Client: The target is an HTH LytTR-type domain-containing protein from Bacteroidota, possibly just one domain: MIIVKEHINIEAIALEKRLVELEALLAQTKKKLQHEAEYNKHLEAILKEEQPVKRSKIITLKSATKIEFVHVDDIICCDADEVYTHVQLKNNRKITVVKTLSAFETLLEGHHFFRISKSHIINPSYIITLYKDRNQILLQGNIVLDIARRRRVEFLKTLNY

The starting design is a 63-residue minibinder: SNDFEELERAMRRLMRRINAAIDADDDDDDDDDDERKRKRANKRHYKALKARLEALMDDYSDV

A model of the two together, with the target as the first chain:
């Protein structure tokens, strides 16, 4: 018997199989909740029409159990944590959603937010201190975050103006 | 509902497994060129799976 030395990646096969299962499960779940999804879309449209300015400062954060309406000026930063993004708000409020940080970057487009690393988006209005020697920032709420080296130049231009 | 909570937990577990697979394929100084090619191909594959899971997360959040 000849042992074939082809690279069969058993772990990648198992991971892909599981991912396909979850994709199918979401599709099935969406069918079950089609009316709820359309209701949520309708509600969002109503709230957008009630805003007097096309650049509304209210965004929606959806979870399995609720829709939260958040004023962008209340957001201090957004922190990636595995499948979650944690939205840190004024007054020690925190909202956690299943959403990529890149999707959050898109959601916050047109509002003055800056992505300082793979893990963090910040609102510059809440910066207290920039530690140039350490590439760190201190935000309101005693939040200390690292700035990625590749993002440092653009970030400093945003502030030094 | 329970179906959403189960799906969320399953996505979290799968993300952990994918990230662990990406981290486990780090280069070794003793690797020859064939081993480096294999590790790079595996890492590209895992990163593609990660991107699919991230698309699933965003699709989930739209429900």
């Amino acid at each position: 018997m000849i042992i074939v030395k082809e690279h069969i990646n058993i772990e990648a096969i198992a991971l892909e199989k599981r991912l396909v299962e979850l994709e199918a499960l979401l599709a099935q779940t969406k069918k079950k909740l089609q009316h709820e999804a359309e209701y949520n879309k309708h509600l969002e449209a109503i709230l957008k029409e009630e805003q007097p300015v096309k650049r509304s400062k209210i965004i929606t954060l959806k979870s399995a159990t609720k829709i939260e309406f958040v004023h962008v000026d209340d957001i201090i930063c957004c922190d990636a944590d595995e499948v979650y993004t944690h939205v840190q708000l004024k007054n020690n409020r925190k909202i956690t959603v299943v959403k990529t940080l890149s999707a959050f970057e898109t959601l916050l487009e047109g509002h003055h937010f800056f992505r300082i690393s793979k893990s963090h988006i910040i609102n510059p209005s809440y910066i207290i201190t920039l530690y140039k020697d350490r590439n760190q920032i201190l935000l309101q709420g005693n939040i200390v975050l690292d700035i990625a080296r590749r993002r440092r130049v653009e970030f400093l231009k945003t502030l030094n103006y | 509902s329970n179906d959403f909570e189960e799906l969320e937990r399953a996505m979290r577990r799968l993300m952990r497994r994918i990230n662990a697979a990406i981290d486990a394929d780090d280069d070794d100084d003793d690797d020859d060129d064939d081993e480096r090619k294999r590790k790079r191909a595996n890492k590209r594959h895992y990163k593609a799976l990660k991107a699919r899971l991230e698309a699933l997360m965003d699709d989930y959040s739209d429900v």

How does it sit?

Consultant: Its two helices lie along a target helix bearing Leu15, Leu19, Leu22 and Leu26, and reach a second patch around the target's Val83, Val98 and Thr100. All structures and binding effects here are computed, not measured.

Client: With arginine 12 to threonine and isoleucine 18 to tryptophan, would the binder lose grip?

Consultant: Yes, its predicted grip loosens greatly. Originally, Arg12 rests against the target's Val83 and Tyr84, and Ile18 against its Leu15. The variant has no reliable placement, so neither edit can be singled out.

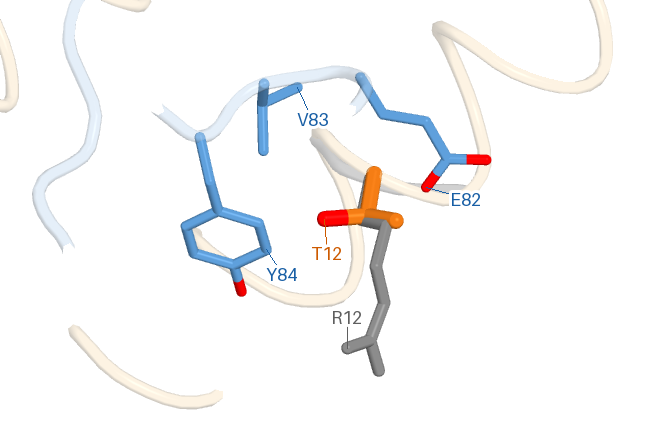
Arginine 12 to threonine near target Glu82, Val83 and Tyr84, with the old side chain gray, the new orange and target residues blue. These views use one predicted model apiece and draw its polar contacts as dashes; the discussion ignores those that don't recur across predictions.

Client: Which way does leucine 49 to tyrosine shift affinity?

Consultant: Neither way, by prediction. Leucine touches the target's Glu16; tyrosine hydrogen-bonds to it and also reaches Ala12, Leu15 and Leu19. The binder's Leu14 loses target Leu15, perhaps offsetting that. The edit is not kept.

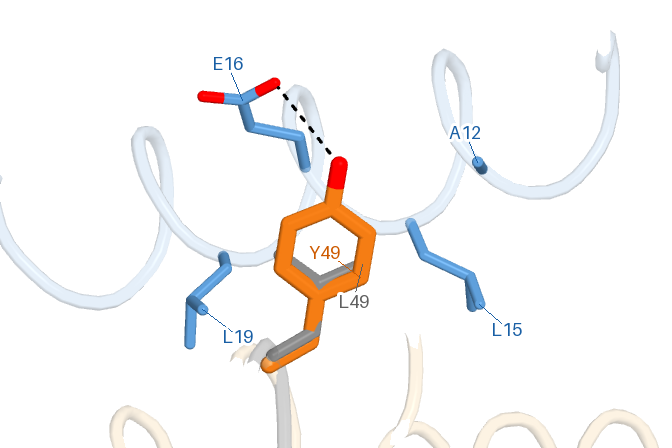
Leucine 49 to tyrosine beside target Ala12, Leu15, Glu16 and Leu19.

Client: Is a variant with methionine 11 to leucine, leucine 14 to tryptophan and isoleucine 18 to tyrosine stronger or weaker than the best design so far?

Consultant: Predicted much weaker, with no dependable pose. Met11 only grazes the target, but Leu14 nestles among its Leu15, Arg18, Leu19 and Leu22, with Ile18 also on Leu15. Two added rings may crowd that surface.

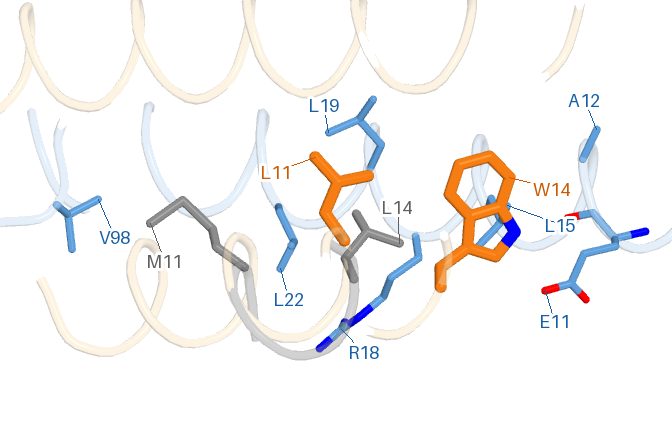
Leucine 14 to tryptophan and methionine 11 to leucine, overlaid on the earlier pose near target Leu15, Arg18, Leu19 and Leu22.

Client: Should we expect asparagine 42 to tyrosine to improve the binder?

Consultant: No, expect no meaningful change. A hydrogen bond to the target's Asn9 becomes packing against Ile2, Val4 and Asn9. The binder shifts and its Glu8 loses a hydrogen bond to target Tyr84, so gains and losses may cancel. Asn42 stays.

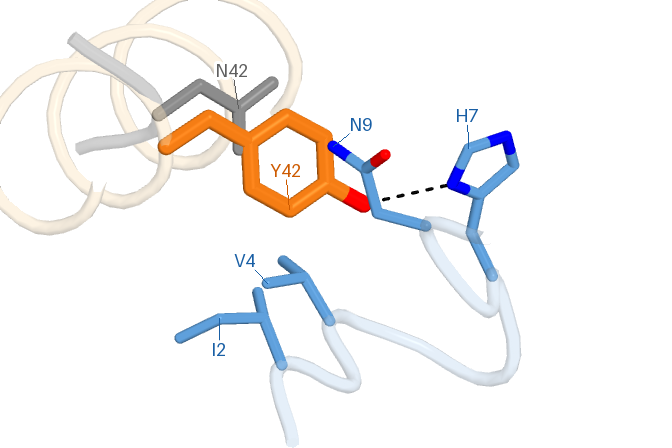
Asparagine 42 to tyrosine near target Ile2, Val4, His7 and Asn9.

Client: Do leucine 7 to isoleucine, tyrosine 46 to tryptophan and methionine 57 to isoleucine leave affinity intact?

Consultant: Predicted affinity actually increases. Ile7 keeps the target's Leu25 and Leu26 but loses Leu22. Trp46 trades a hydrogen bond to target Asn9 for broader packing across Asn9, Glu11, Ala12 and Leu15. Ile57 adds target Lys99 to Val83, Val98 and Thr100. Better nonpolar fit may explain it, though the credit is shared. All three carry forward.

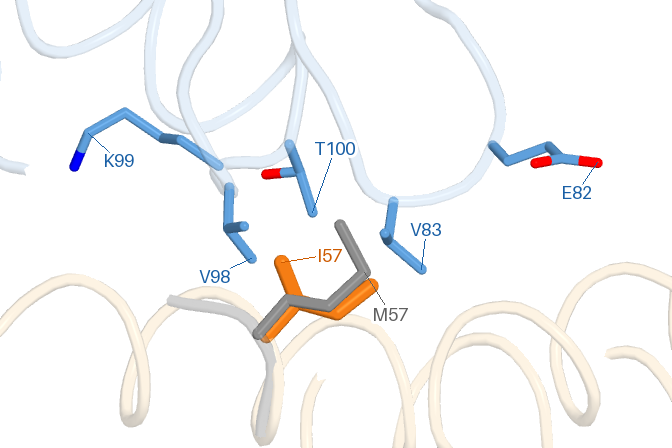
Methionine 57 to isoleucine among target Val83, Val98, Lys99 and Thr100.

Client: Is arginine 52 to glutamate a gain-of-affinity edit?

Consultant: No, it reduces predicted affinity. Arginine forms salt bridges with the target's Glu16 and Glu23. Glutamate loses both and puts negative charge beside Glu23, which probably repels it. Arg52 stays.

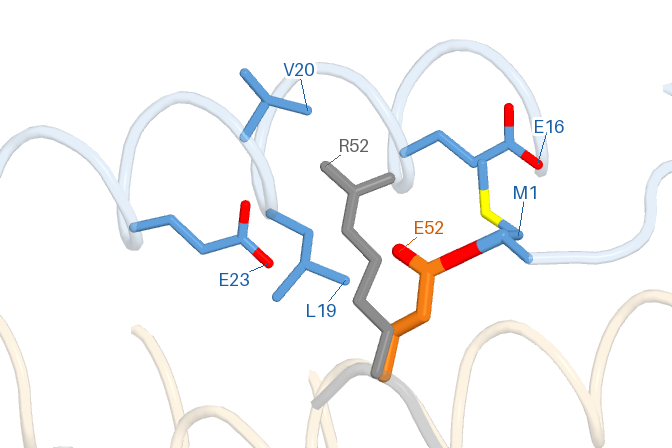
Arginine 52 to glutamate near target Glu16, Leu19 and Glu23.

Client: Would aspartate 3 to glutamate with arginine 17 to glutamate loosen the grip?

Consultant: No, the modelled grip tightens, and both carry forward. Glu3 keeps the salt bridge to the target's Lys32 and adds a hydrogen bond to Thr29. Arg17 pairs with target Glu11 but sits near the like-charged Arg18; Glu17 pairs with Arg18 instead, plausibly turning repulsion into attraction.

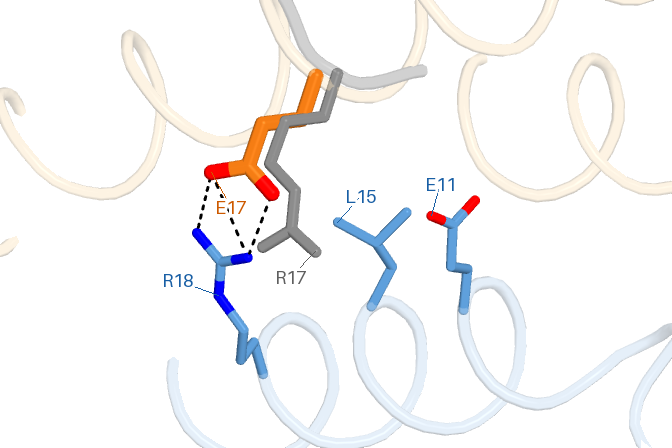
Arginine 17 to glutamate near target Glu11, Leu15 and Arg18.

Client: Where does affinity go with leucine 49 to glycine, isoleucine 57 to phenylalanine and aspartate 62 to tryptophan?

Consultant: Likely far downward, and no trustworthy pose emerges. Glycine removes the side chain touching target Glu16 and can destabilize a helix, while phenylalanine may overfill the site by target Val83 and Val98. Asp62 has little contact to lose. The cause remains unresolved.

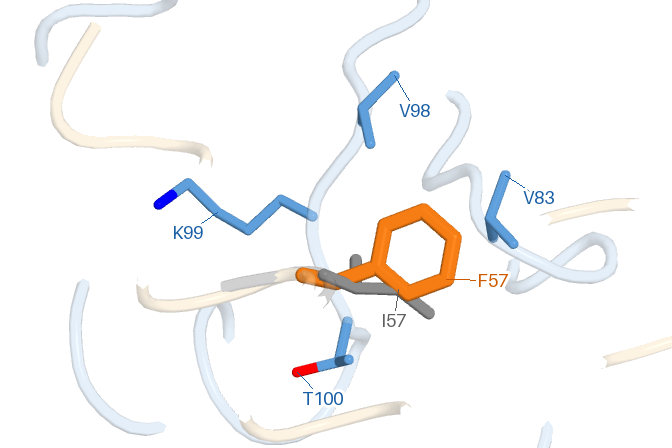
Isoleucine 57 to phenylalanine, overlaid on the earlier pose among target Val83, Val98, Lys99 and Thr100.

Client: Does phenylalanine 4 to methionine make a stronger or weaker binder?

Consultant: Stronger, by prediction, so it joins the best design so far. Methionine keeps the target's Leu26 and Thr29 but loses Leu33. The binder's Ile18 regains target Leu15, and its Leu49 reaches target Ala12. A flexible side chain may let the helices settle better, though the local contacts don't explain the gain.

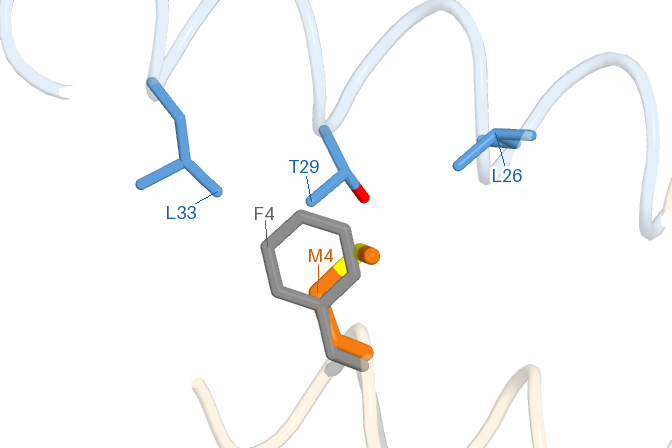
Phenylalanine 4 to methionine beside target Leu26, Thr29 and Leu33.

Client: Should tryptophan 46 to tyrosine with aspartate 59 to glutamate bring improvement?

Consultant: No, expect about the same binding. Tyr46 still covers the target's Ala12 and Leu15, and hydrogen-bonds to Asn9 and Glu11. Glu59 preserves the contact with target Leu26 and the salt bridge to Lys30. Both look like equivalent exchanges, and neither is kept.

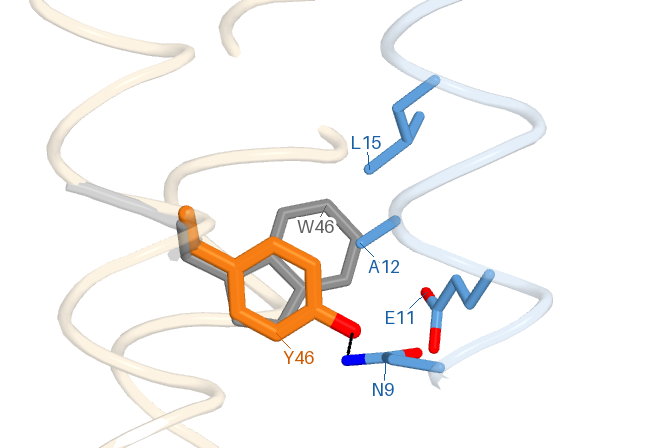
Tryptophan 46 to tyrosine near target Asn9, Glu11, Ala12 and Leu15.

Client: Does glutamate 3 to aspartate leave affinity intact?

Consultant: Yes, predicted affinity is intact. Either acid pairs with the target's Lys32, suggesting that position 17 supplied the gain when both changed together. Glu3 stays.

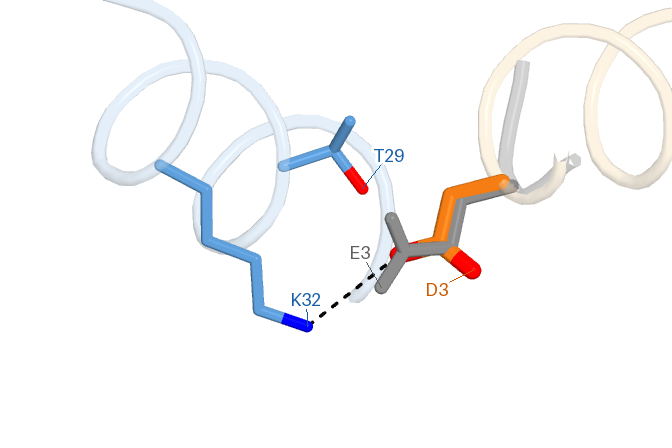
Glutamate 3 to aspartate beside target Thr29 and Lys32.

Client: Do arginine 12 to threonine, isoleucine 57 to methionine and tyrosine 60 to phenylalanine gain affinity?

Consultant: No, they greatly reduce predicted affinity. Thr12 scarcely reaches the target's Val83 and Tyr84, Met57 loses Lys99, and Phe60 keeps Leu26 and Val98. The binder's Asp58 also loses its hydrogen bond to the backbone of target Thr100. Both variants containing Thr12 fare badly, but neither isolates it.

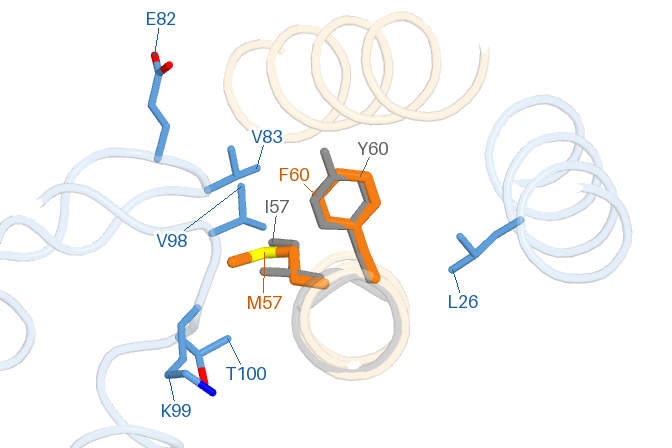
Isoleucine 57 to methionine and tyrosine 60 to phenylalanine near target Leu26, Val83, Val98 and Lys99.

Client: Would aspartate 58 to tyrosine cost grip?

Consultant: Yes, the computed grip loosens, so Asp58 stays. Aspartate hydrogen-bonds to both backbone and side chain of the target's Thr100. Tyrosine merely lies against target Ala103, apparently a poor substitute for those bonds.

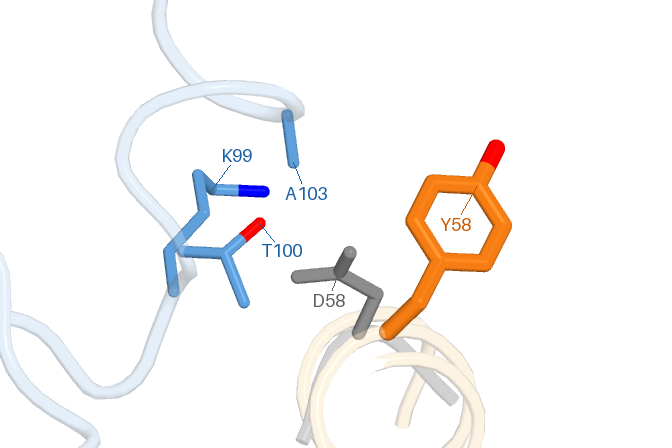
Aspartate 58 to tyrosine near target Lys99, Thr100 and Ala103.

Client: Predict the direction for arginine 52 to glutamine, isoleucine 57 to threonine and tyrosine 60 to arginine.

Consultant: Steeply downward in predicted affinity, without a credible pose. Glutamine cannot form salt bridges with the target's Glu16 and Glu23, threonine offers Val83 and Val98 less nonpolar surface, and arginine brings charge to where a ring meets Leu26. Any could contribute.

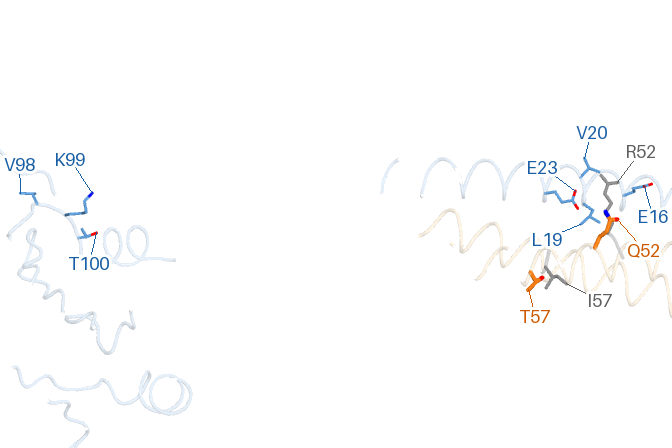
Arginine 52 to glutamine and isoleucine 57 to threonine near target Glu16, Glu23, Val98 and Thr100.

Client: Is the binder stronger or weaker with alanine 10 to valine, leucine 14 to methionine and arginine 52 to leucine?

Consultant: Predicted far weaker. Val10 keeps the target's Leu22 and Met14 adds it, but Leu52 retains only Leu19, losing both salt bridges. That loss is a plausible cause, though not isolated here.

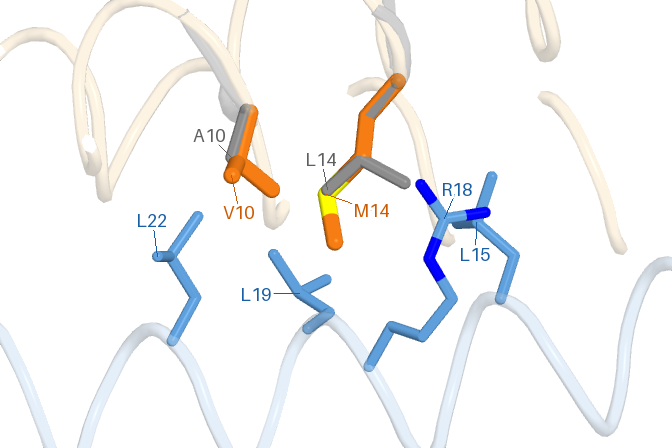
Leucine 14 to methionine and alanine 10 to valine beside target Leu15, Arg18, Leu19 and Leu22.

Client: Should we expect improvement from isoleucine 57 to lysine?

Consultant: No, expect a large decline. Isoleucine fits against the target's Val83, Val98, Lys99 and Thr100, whereas lysine holds no stable contact. The binder's Glu8 also loses target Tyr84 and Val98. A charge in this largely nonpolar spot probably unsettles the whole patch.

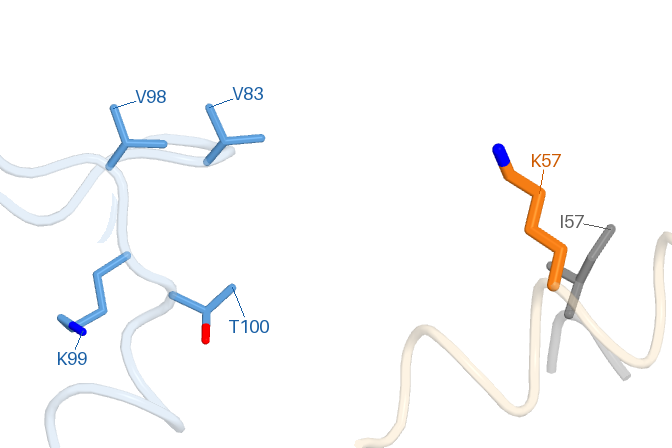
Isoleucine 57 to lysine among target Val83, Val98, Lys99 and Thr100.

Client: Does affinity survive glutamate 17 to arginine, tryptophan 46 to tyrosine and isoleucine 57 to methionine?

Consultant: No, predicted affinity drops. Arg17 swaps the target's Arg18 for Glu11, Tyr46 trades Glu11 packing for a hydrogen bond to Asn9, and Met57 loses Lys99. Since Tyr46 is tolerated in an earlier variant, positions 17 and 57 are the likelier causes.

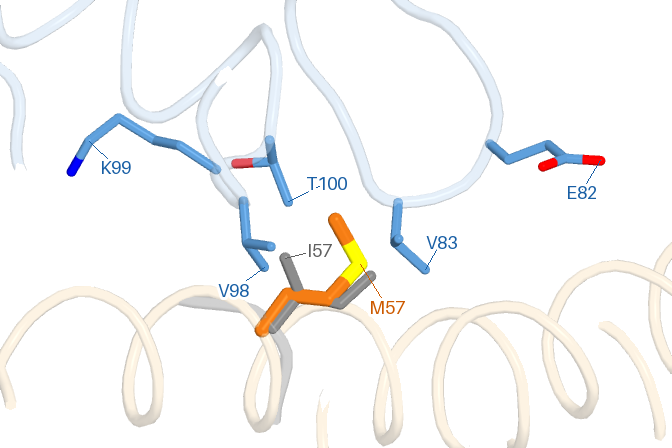
Isoleucine 57 to methionine near target Val83, Val98, Lys99 and Thr100.

Client: Are glutamate 17 to leucine, leucine 53 to histidine and serine 61 to threonine a gain together?

Consultant: No, computed affinity falls sharply. Leu17 touches the target's Leu15 but gives up the Arg18 salt bridge. His53 sets a polar ring against target Leu19, and Thr61 exchanges a hydrogen bond to Lys99 for contact with Val98. Their individual costs are unknown.

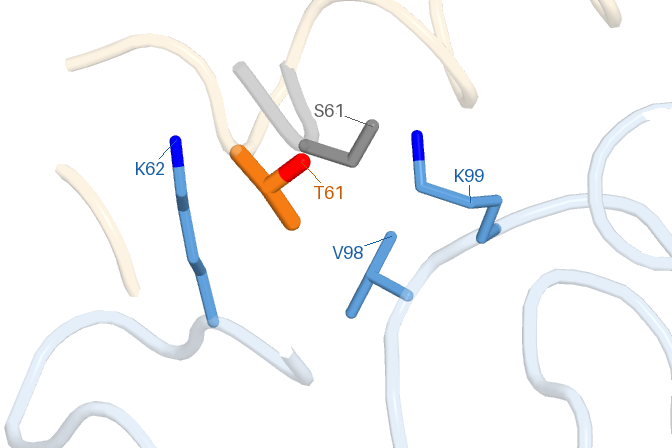
Serine 61 to threonine near target Lys62, Val98 and Lys99.

Client: Which design is best overall?

Consultant: The one carrying Glu3, Met4, Ile7, Glu17, Trp46 and Ile57. It is predicted to bind far better than the start, with a confidently modelled interface: SNEMEEIERAMRRLMREINAAIDADDDDDDDDDDERKRKRANKRHWKALKARLEALIDDYSDV

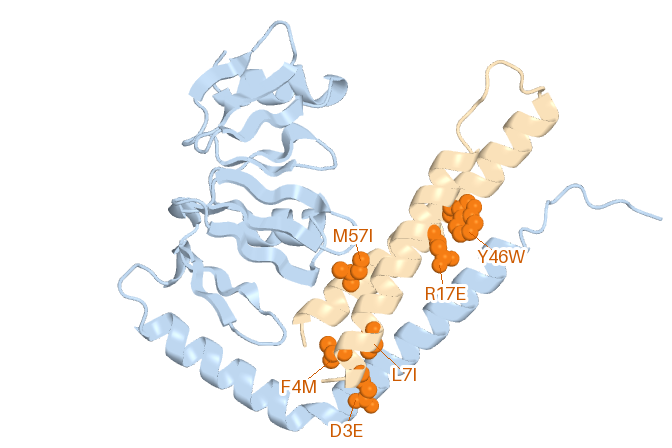
The final complex, with the target pale blue, the binder pale orange and side chains that differ from the start as orange spheres.

Client: What does this target want from a binder?

Consultant: The predictions favor nonpolar side chains along its leucine-rich helix, as at binder positions 7, 14, 53 and 56, with methionine at 4 and an aromatic ring at 46. At its Val83 and Val98 patch, they favor isoleucine at binder position 57, beside Asp58 bonding to target Thr100.

They also favor matched charges: binder Arg52 between target Glu16 and Glu23, and binder Glu17 against target Arg18. Either acid serves at binder positions 3 and 59, while tyrosine at 42 or 49 brings no predicted gain. Avoid lysine at 57, glutamate at 52 and tyrosine at 58. Shortening binder Arg12 or adding large rings at 14 and 18 also looks risky, though that evidence comes only from combined edits.